# Designing a minibinder against the Gin protein

The target is the inhibitor of sigma-G, Gin, from Bacillales: MTSIIDRMISINNYKNKVKWCVICDQGWVEILKEAKSNKLILCCSECESTWEHPNYVHNAEKASSTDELLVEPDDDEIKHWEKYIIER

The starting binder has 89 residues: GEERRELRRMIRFAREQIRLLERALASRKPFRMRIIRFPVEDDIPLYEVRIRPRRSGSMSDEERRFIRRVIRRVIRDLRRLIRYLERQL

The predicted pose of the binder on its target:
Amino acid sequence: MTSIIDRMISINNYKNKVKWCVICDQGWVEILKEAKSNKLILCCSECESTWEHPNYVHNAEKASSTDELLVEPDDDEIKHWEKYIIER
Amino acid sequence: GEERRELRRMIRFAREQIRLLERALASRKPFRMRIIRFPVEDDIPLYEVRIRPRRSGSMSDEERRFIRRVIRRVIRDLRRLIRYLERQL
Repeated sequence: MTSIIDRMISINNYKNKVKWCVICDQGWVEILKEAKSNKLILCCSECESTWEHPNYVHNAEKASSTDELLVEPDDDEIKHWEKYIIER
Repeated sequence: GEERRELRRMIRFAREQIRLLERALASRKPFRMRIIRFPVEDDIPLYEVRIRPRRSGSMSDEERRFIRRVIRRVIRDLRRLIRYLERQL
């Protein structure tokens, strides 16, 4: 069984990381999901800048924002973007 | 020992998430929210919640009702987790 301390540390770790944020330089861009539409989105953990696709996260000019509720997608939902995820 | 300290830390964290969510339910200010789910048991998750002001400055009645439904479900799940963890102490 995974240690509870490891679970608490992992809560501060970023899931489904794609790139270090080019906007704020303070967080990781992660794959999340808009809860209402089920649309996948890239979102920085700190400044919450968003991108529509992993190919665009290098580009600050393509960054946008959202007020939608964001949740973690299921593993099946992100399968087609799995190749963009940095292990760790 | 160490396991009991870990259980207490998780309980404190879960209680903190509940407090944040209850403040959001009581608040009239528009907000945006992010919820990250972590499995602890197959059917009893832990959640991390981040709540920040809206950039646009408003929430529709429909959005508020939807988000409140989600918040209540998350609070219920967190309370179940706390009860489970307390029995392990």

The site spans a target helix (Ile4 to Asn12), strand residues including Glu30, Leu32 and Glu48, and an acid-rich loop (Ser65 to Glu72). The binder meets it with two helices, two strands and their loops. All structures and effects here come from a predictive model, and real binding may differ.

Each mutant is compared with its parent, the best design so far. Every replacement is in the binder.

## Met33 to Leu, Glu62 to Trp

What follows from Leu33 in the first strand and Trp62 in the second helix?

Prediction: The pair is predicted to be very harmful. In the parent, Met33 rests on target Leu69 and pairs its backbone with Leu70, while Glu62 forms a salt bridge with target Lys36. The mutant has no reliable placement, and either replacement could be responsible.

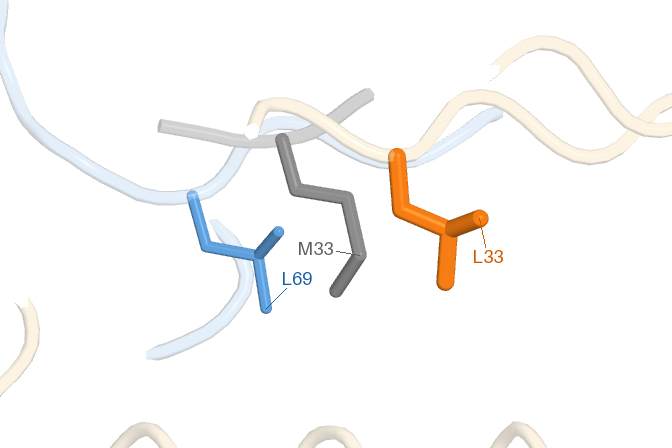
Met33 to Leu beside target Leu69, with the old side chain gray, the new one orange and the target blue. Throughout, dashed lines are the polar contacts of just the one model drawn; the text follows the consensus of the predictions, so the two can differ.

## Leu46 to Asn, Arg55 to Lys

How do Asn46 in the second strand and Lys55 in the following loop fare?

Prediction: They are predicted to be damaging. Leu46 lies against target Ile11, and Arg55 hydrogen-bonds to the backbone of target Cys47 and Thr66. Polar Asn may suit Ile11 poorly, but the mutant's position is too uncertain to tell.

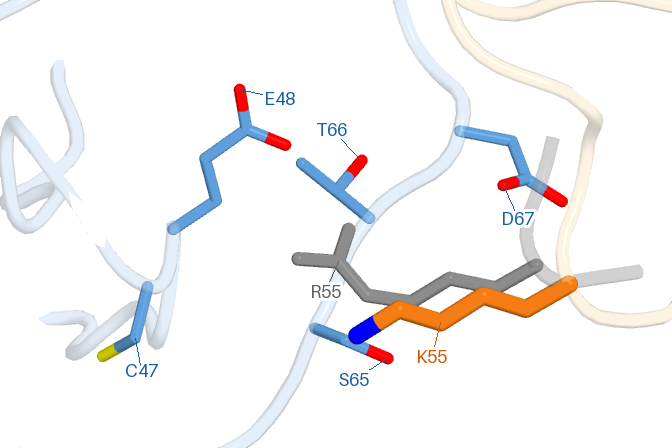
Arg55 to Lys with target Cys47, Glu48 and Ser65 to Asp67.

## Glu48 to Met, Arg52 to Met

What happens when two charged residues of the second strand become Met?

Prediction: Severe damage is expected. Binder Glu48 only grazes target Ile11, whereas Arg52 forms a salt bridge with the target's own Glu48. Losing that charge pair may explain why no convincing complex emerges.

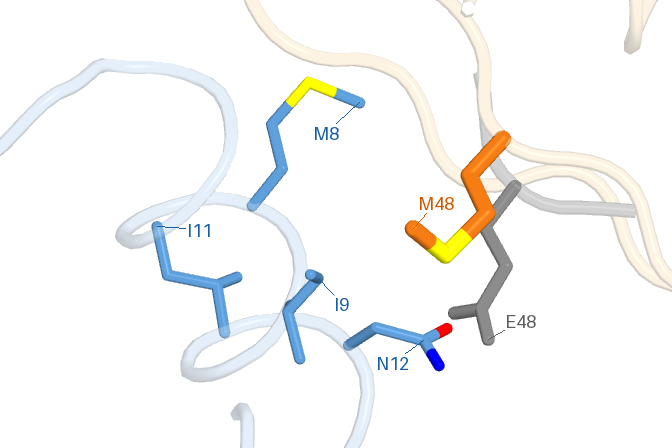
Glu48 to Met near target Met8, Ile9, Ile11 and Asn12.

## Glu2 to Arg, Phe38 to Glu

What about Arg2 in the first helix with Glu38 in the first strand?

Prediction: This mutant is predicted to be harmful, and its placement is unresolved. Glu2 has no lasting contact, but Phe38 covers target Ile11. A charge against that nonpolar side chain is the likelier problem.

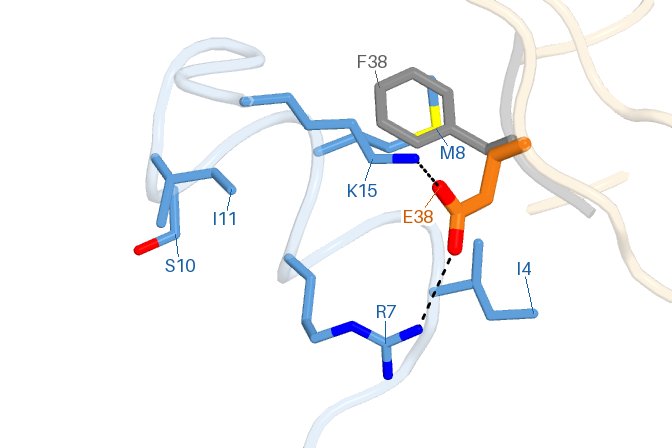
Phe38 to Glu near target Arg7, Ile11 and Lys15.

## Met10 to Gln, Arg37 to Phe

How does the binder take Gln10 in the first helix and Phe37 in the first strand?

Prediction: The replacements are predicted to be highly damaging. Met10 sits against target Ile4, and Arg37 brushes target Glu72. Gln is more polar and Phe gives up a charge near an acid, but without a dependable structure the cause stays open.

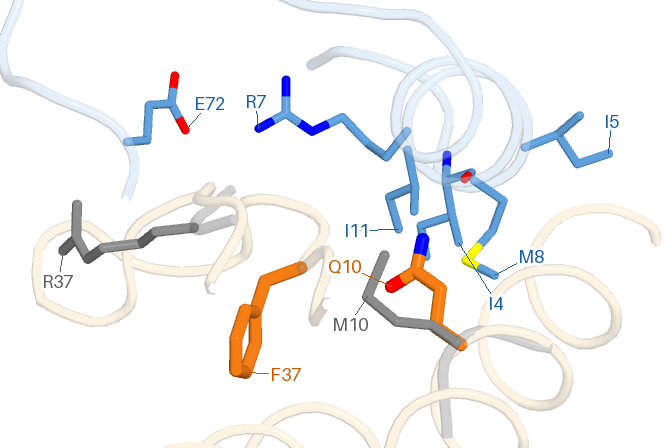
Met10 to Gln and Arg37 to Phe, overlaid on the parent's pose, with target Ile4, Met8 and Glu72.

## Met33 to His, Arg54 to Asn

What do His33 in the first strand and Asn54 in a loop do?

Prediction: Great harm is expected, with no trustworthy binding arrangement. Met33 leans on target Leu69, and Arg54 on target Asp67. Both mutants lacking Met33 fare badly, suggesting its flexible nonpolar chain fits here, though neither changes it alone.

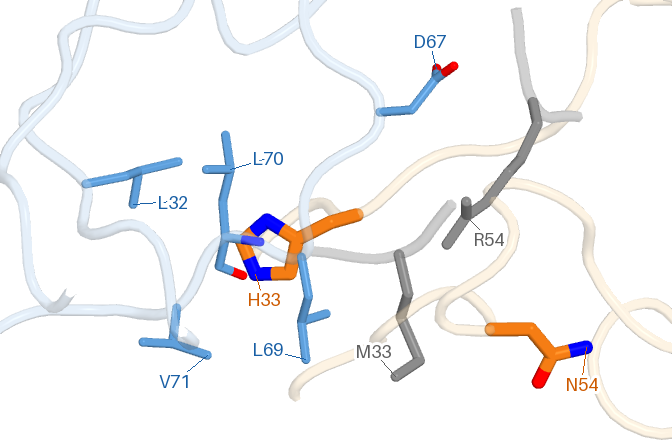
Met33 to His and Arg54 to Asn with target Asp67, Leu69 and Leu70.

## Glu48 to Arg

What does reversing this charge in the second strand do?

Prediction: It is predicted to be helpful, and the mutant becomes the parent. Where Glu hardly reaches target Ile11, Arg hydrogen-bonds to its backbone, probably because it is longer and can donate to a carbonyl. Binder Arg37 also gains a backbone bond to target Glu72, Phe38 reaches target Lys15, and Arg50 pairs with target Glu48.

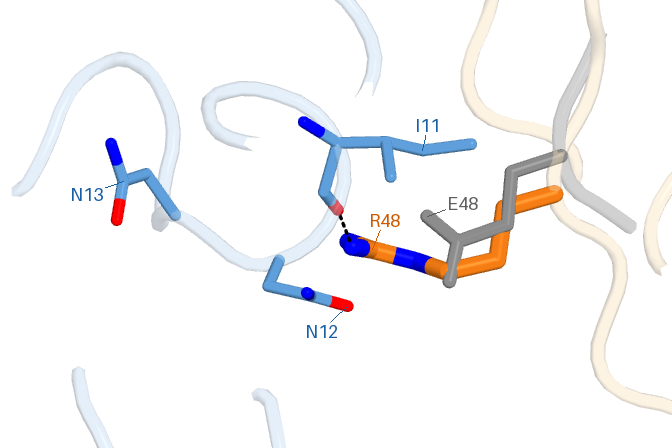
Glu48 to Arg beside target Ile11, Asn12 and Asn13.

## Val40 to Ile

Does a slightly larger residue matter in the loop between the strands?

Prediction: Ile is predicted to be harmless but no improvement, so the parent stays. Val40's backbone bond to target Arg7 gives way to packing on that residue, and binder Met10 loses target Ile4.

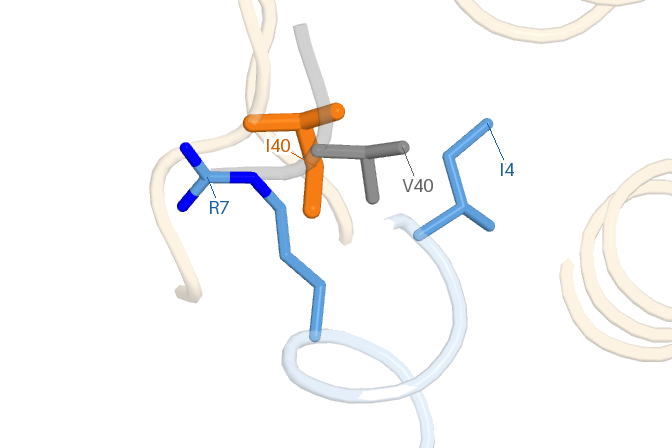
Val40 to Ile near target Ile4 and Arg7.

## Leu46 to Val, Phe66 to Ile

What comes of smaller side chains in the second strand and second helix?

Prediction: Together they are predicted to be damaging. Val46 still touches target Ile11, but Ile66 loses Phe66's hold on target Ala35 and Lys36. Binder Val70 also leaves target Leu69, and Leu7 leaves target Ile4. New salt bridges to target Glu30 and Glu46 apparently cannot compensate.

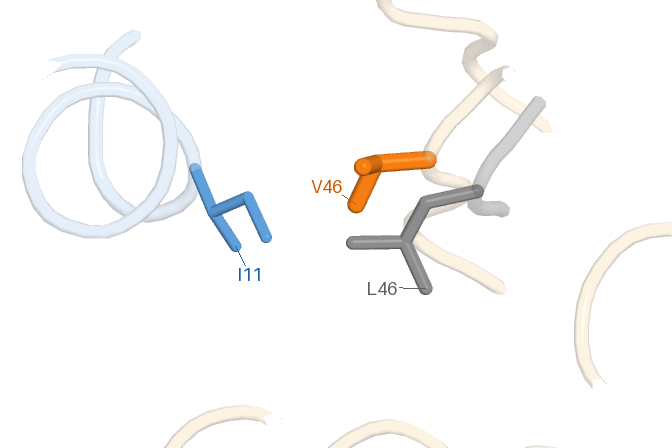
Leu46 to Val beside target Ile11.

## Met10 to Phe, Arg34 to Val

How do Phe10 in the first helix and Val34 in the first strand fare?

Prediction: The pair is predicted to be advantageous and is carried forward. Met10 touches target Ile4 and Met8, while Phe10 lies on Met8 and Ile9, a nonpolar surface that plausibly suits a ring. Val34 keeps target Leu70 but gives up Arg's contacts with target Leu32, Cys44 and Ser45. Binder Glu41 gains a salt bridge to target Arg7.

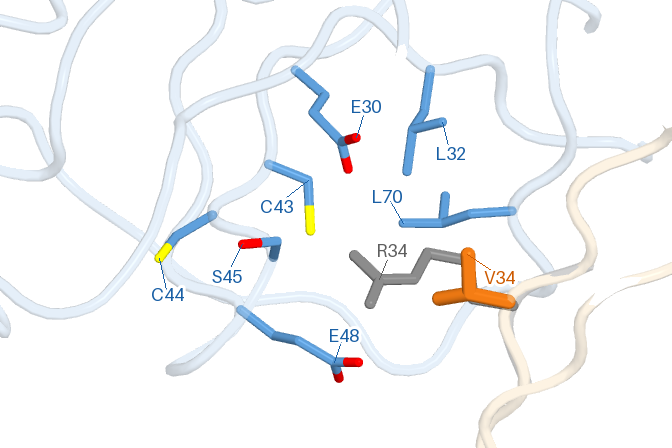
Arg34 to Val with target Leu32, Cys44, Ser45 and Leu70.

## Ile36 to Gln, Leu81 to Phe

What follows from Gln36 in the first strand and Phe81 in the second helix?

Prediction: A helpful effect is expected, and this mutant becomes the parent. Gln36 keeps Ile's contact with target Leu32, drops Glu72 and hydrogen-bonds to Glu30. Phe81 reaches target Met8, where Leu had no lasting contact, and Phe10 shifts from target Ile9 to Ile11. Either replacement could supply the benefit.

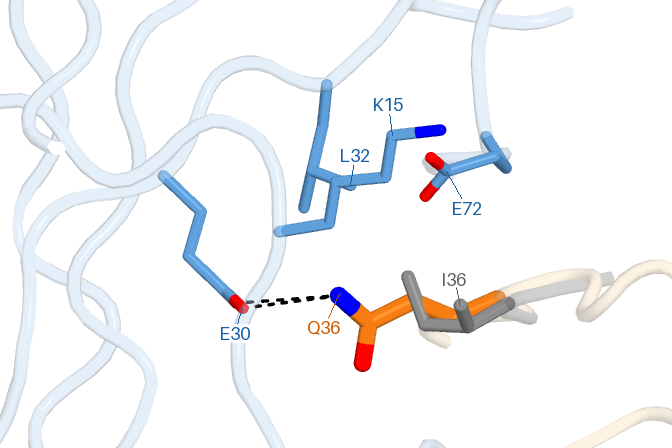
Ile36 to Gln among target Lys15, Glu30, Leu32 and Glu72.

## Phe31 to Tyr, Glu41 to Asn

What do Tyr31 in the first strand and Asn41 in a loop change?

Prediction: They are predicted to be tolerated, without gain, and are not kept. Position 31 loses a faint contact with target Asp67, and Asn41 cannot maintain Glu's salt bridge to target Arg7. New packing of binder Val40 and Leu85 on target Ile4 may offset this.

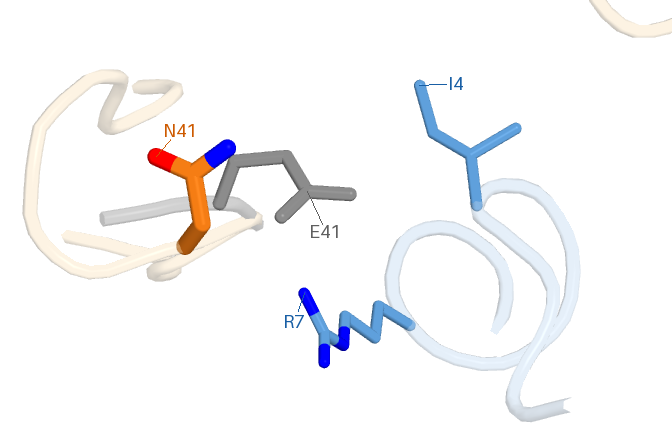
Glu41 to Asn near target Ile4 and Arg7.

## Val34 to Arg, Val40 to Ile

What if Arg returns to the first strand, alongside Ile40 in the loop?

Prediction: The combination is predicted to be harmful. Arg34 regains target Leu32, Cys44 and Ser45, while Ile40 keeps target Met8 and trades the Arg7 backbone bond for Ile4. Binder Arg52, however, loses target Glu46 and Glu48, even as Arg55 forms new salt bridges.

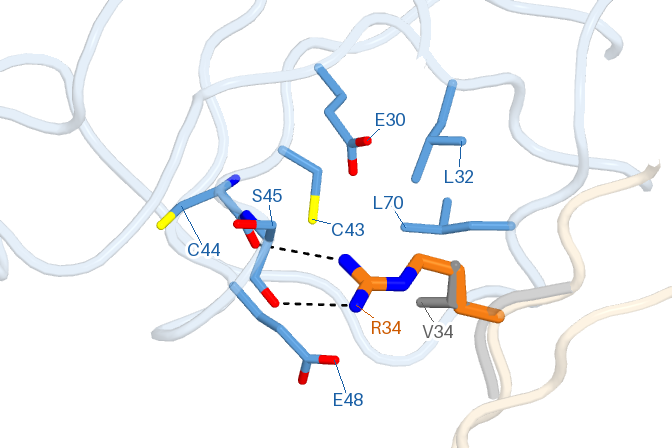
Val34 to Arg with target Cys44, Ser45, Glu48 and Leu70.

## Phe38 to Tyr, Arg55 to His

How do Tyr38 in the first strand and His55 in a loop compare with the parent?

Prediction: They are predicted to be harmless overall, and the parent is retained. Tyr38 keeps target Ile11 and adds hydrogen bonds to the backbone of Ile11 and Asn13. His55 stays by target Ser65 and Asp67 but loses Arg's bonds to Cys47, Glu48 and Thr66. Gains and losses may cancel.

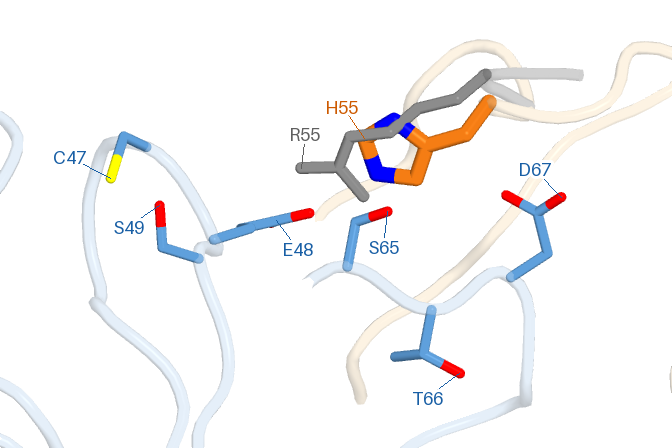
Arg55 to His with target Cys47, Glu48, Thr66 and Asp67.

## Glu3 to Leu, Arg32 to Glu

What about Leu3 in the first helix with Glu32 in the first strand?

Prediction: The pair is predicted to be severely damaging, leaving no credible placement. Glu3 only skims target Ile5, but Arg32 forms a salt bridge with target Glu48 and rests on Asp67. Glu32 would probably be repelled by both acids.

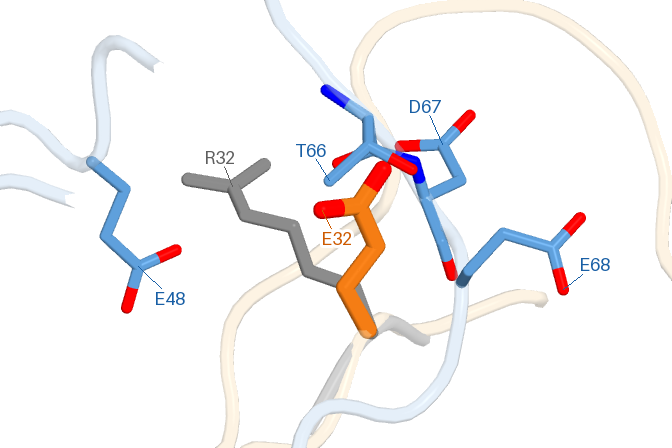
Arg32 to Glu, overlaid on the parent's pose, near target Glu48, Asp67 and Glu68.

## Val34 to Arg

What does this first-strand replacement do alone?

Prediction: It is predicted to be harmful, so Val34 stays. Arg again adds target Leu32, Cys44 and Ser45 to Val's Leu70 contact, but binder Arg52 loses its bond to target Glu46, and Arg55 its bond to target Glu48. Arg34 may disturb these arginines, so a residue can gain contacts at its neighbours' expense.

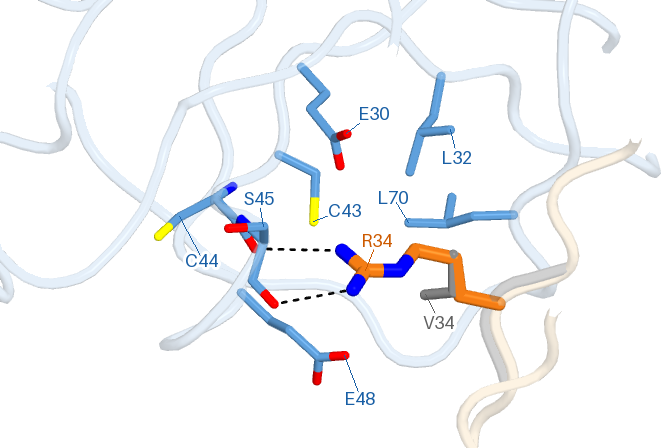
Val34 to Arg among target Leu32, Cys44, Ser45 and Glu48.

## What the target wants

The best design carries Phe10, Val34, Gln36, Arg48 and Phe81, and is predicted to be far better than the start: GEERRELRRFIRFAREQIRLLERALASRKPFRMVIQRFPVEDDIPLYRVRIRPRRSGSMSDEERRFIRRVIRRVIRDLRRFIRYLERQL

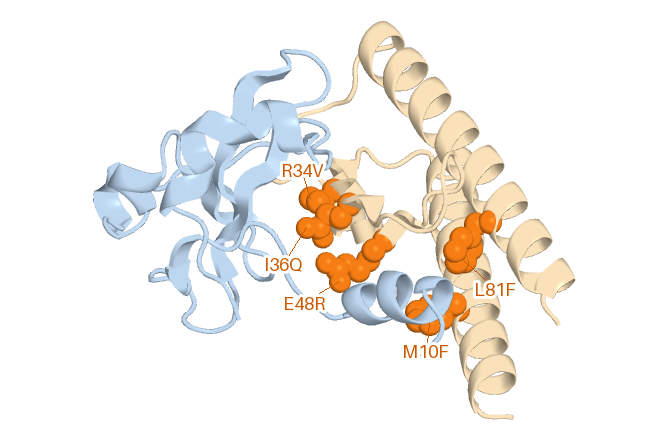
The final complex, with the target pale blue, the binder pale orange and the replaced side chains as orange spheres.

The predictions favor a first strand whose Met33 and Ile35 rest on target Leu69 and pair with the backbone of Leu70. Compact Val suits position 34 better than Arg, and Gln36 offers a donor to target Glu30.

Against Met8 and Ile11 of the target helix, they favor large nonpolar side chains: Phe10, Phe38, Leu46 and Phe81. Binder Phe66 covers target Ala35 and Lys36. Arg48 supplies a bond to the target helix backbone, while Arg32, Arg52 and Arg55 engage the region around target Glu48 and Asp67.

The modelled results argue against removing the positive charge at 32 or 52, putting polar residues at 10 or 46 or an acid at 38, replacing Met33, or shrinking Phe66. These warnings come from paired replacements, so they are less certain than the preferences for Arg48 and Val34.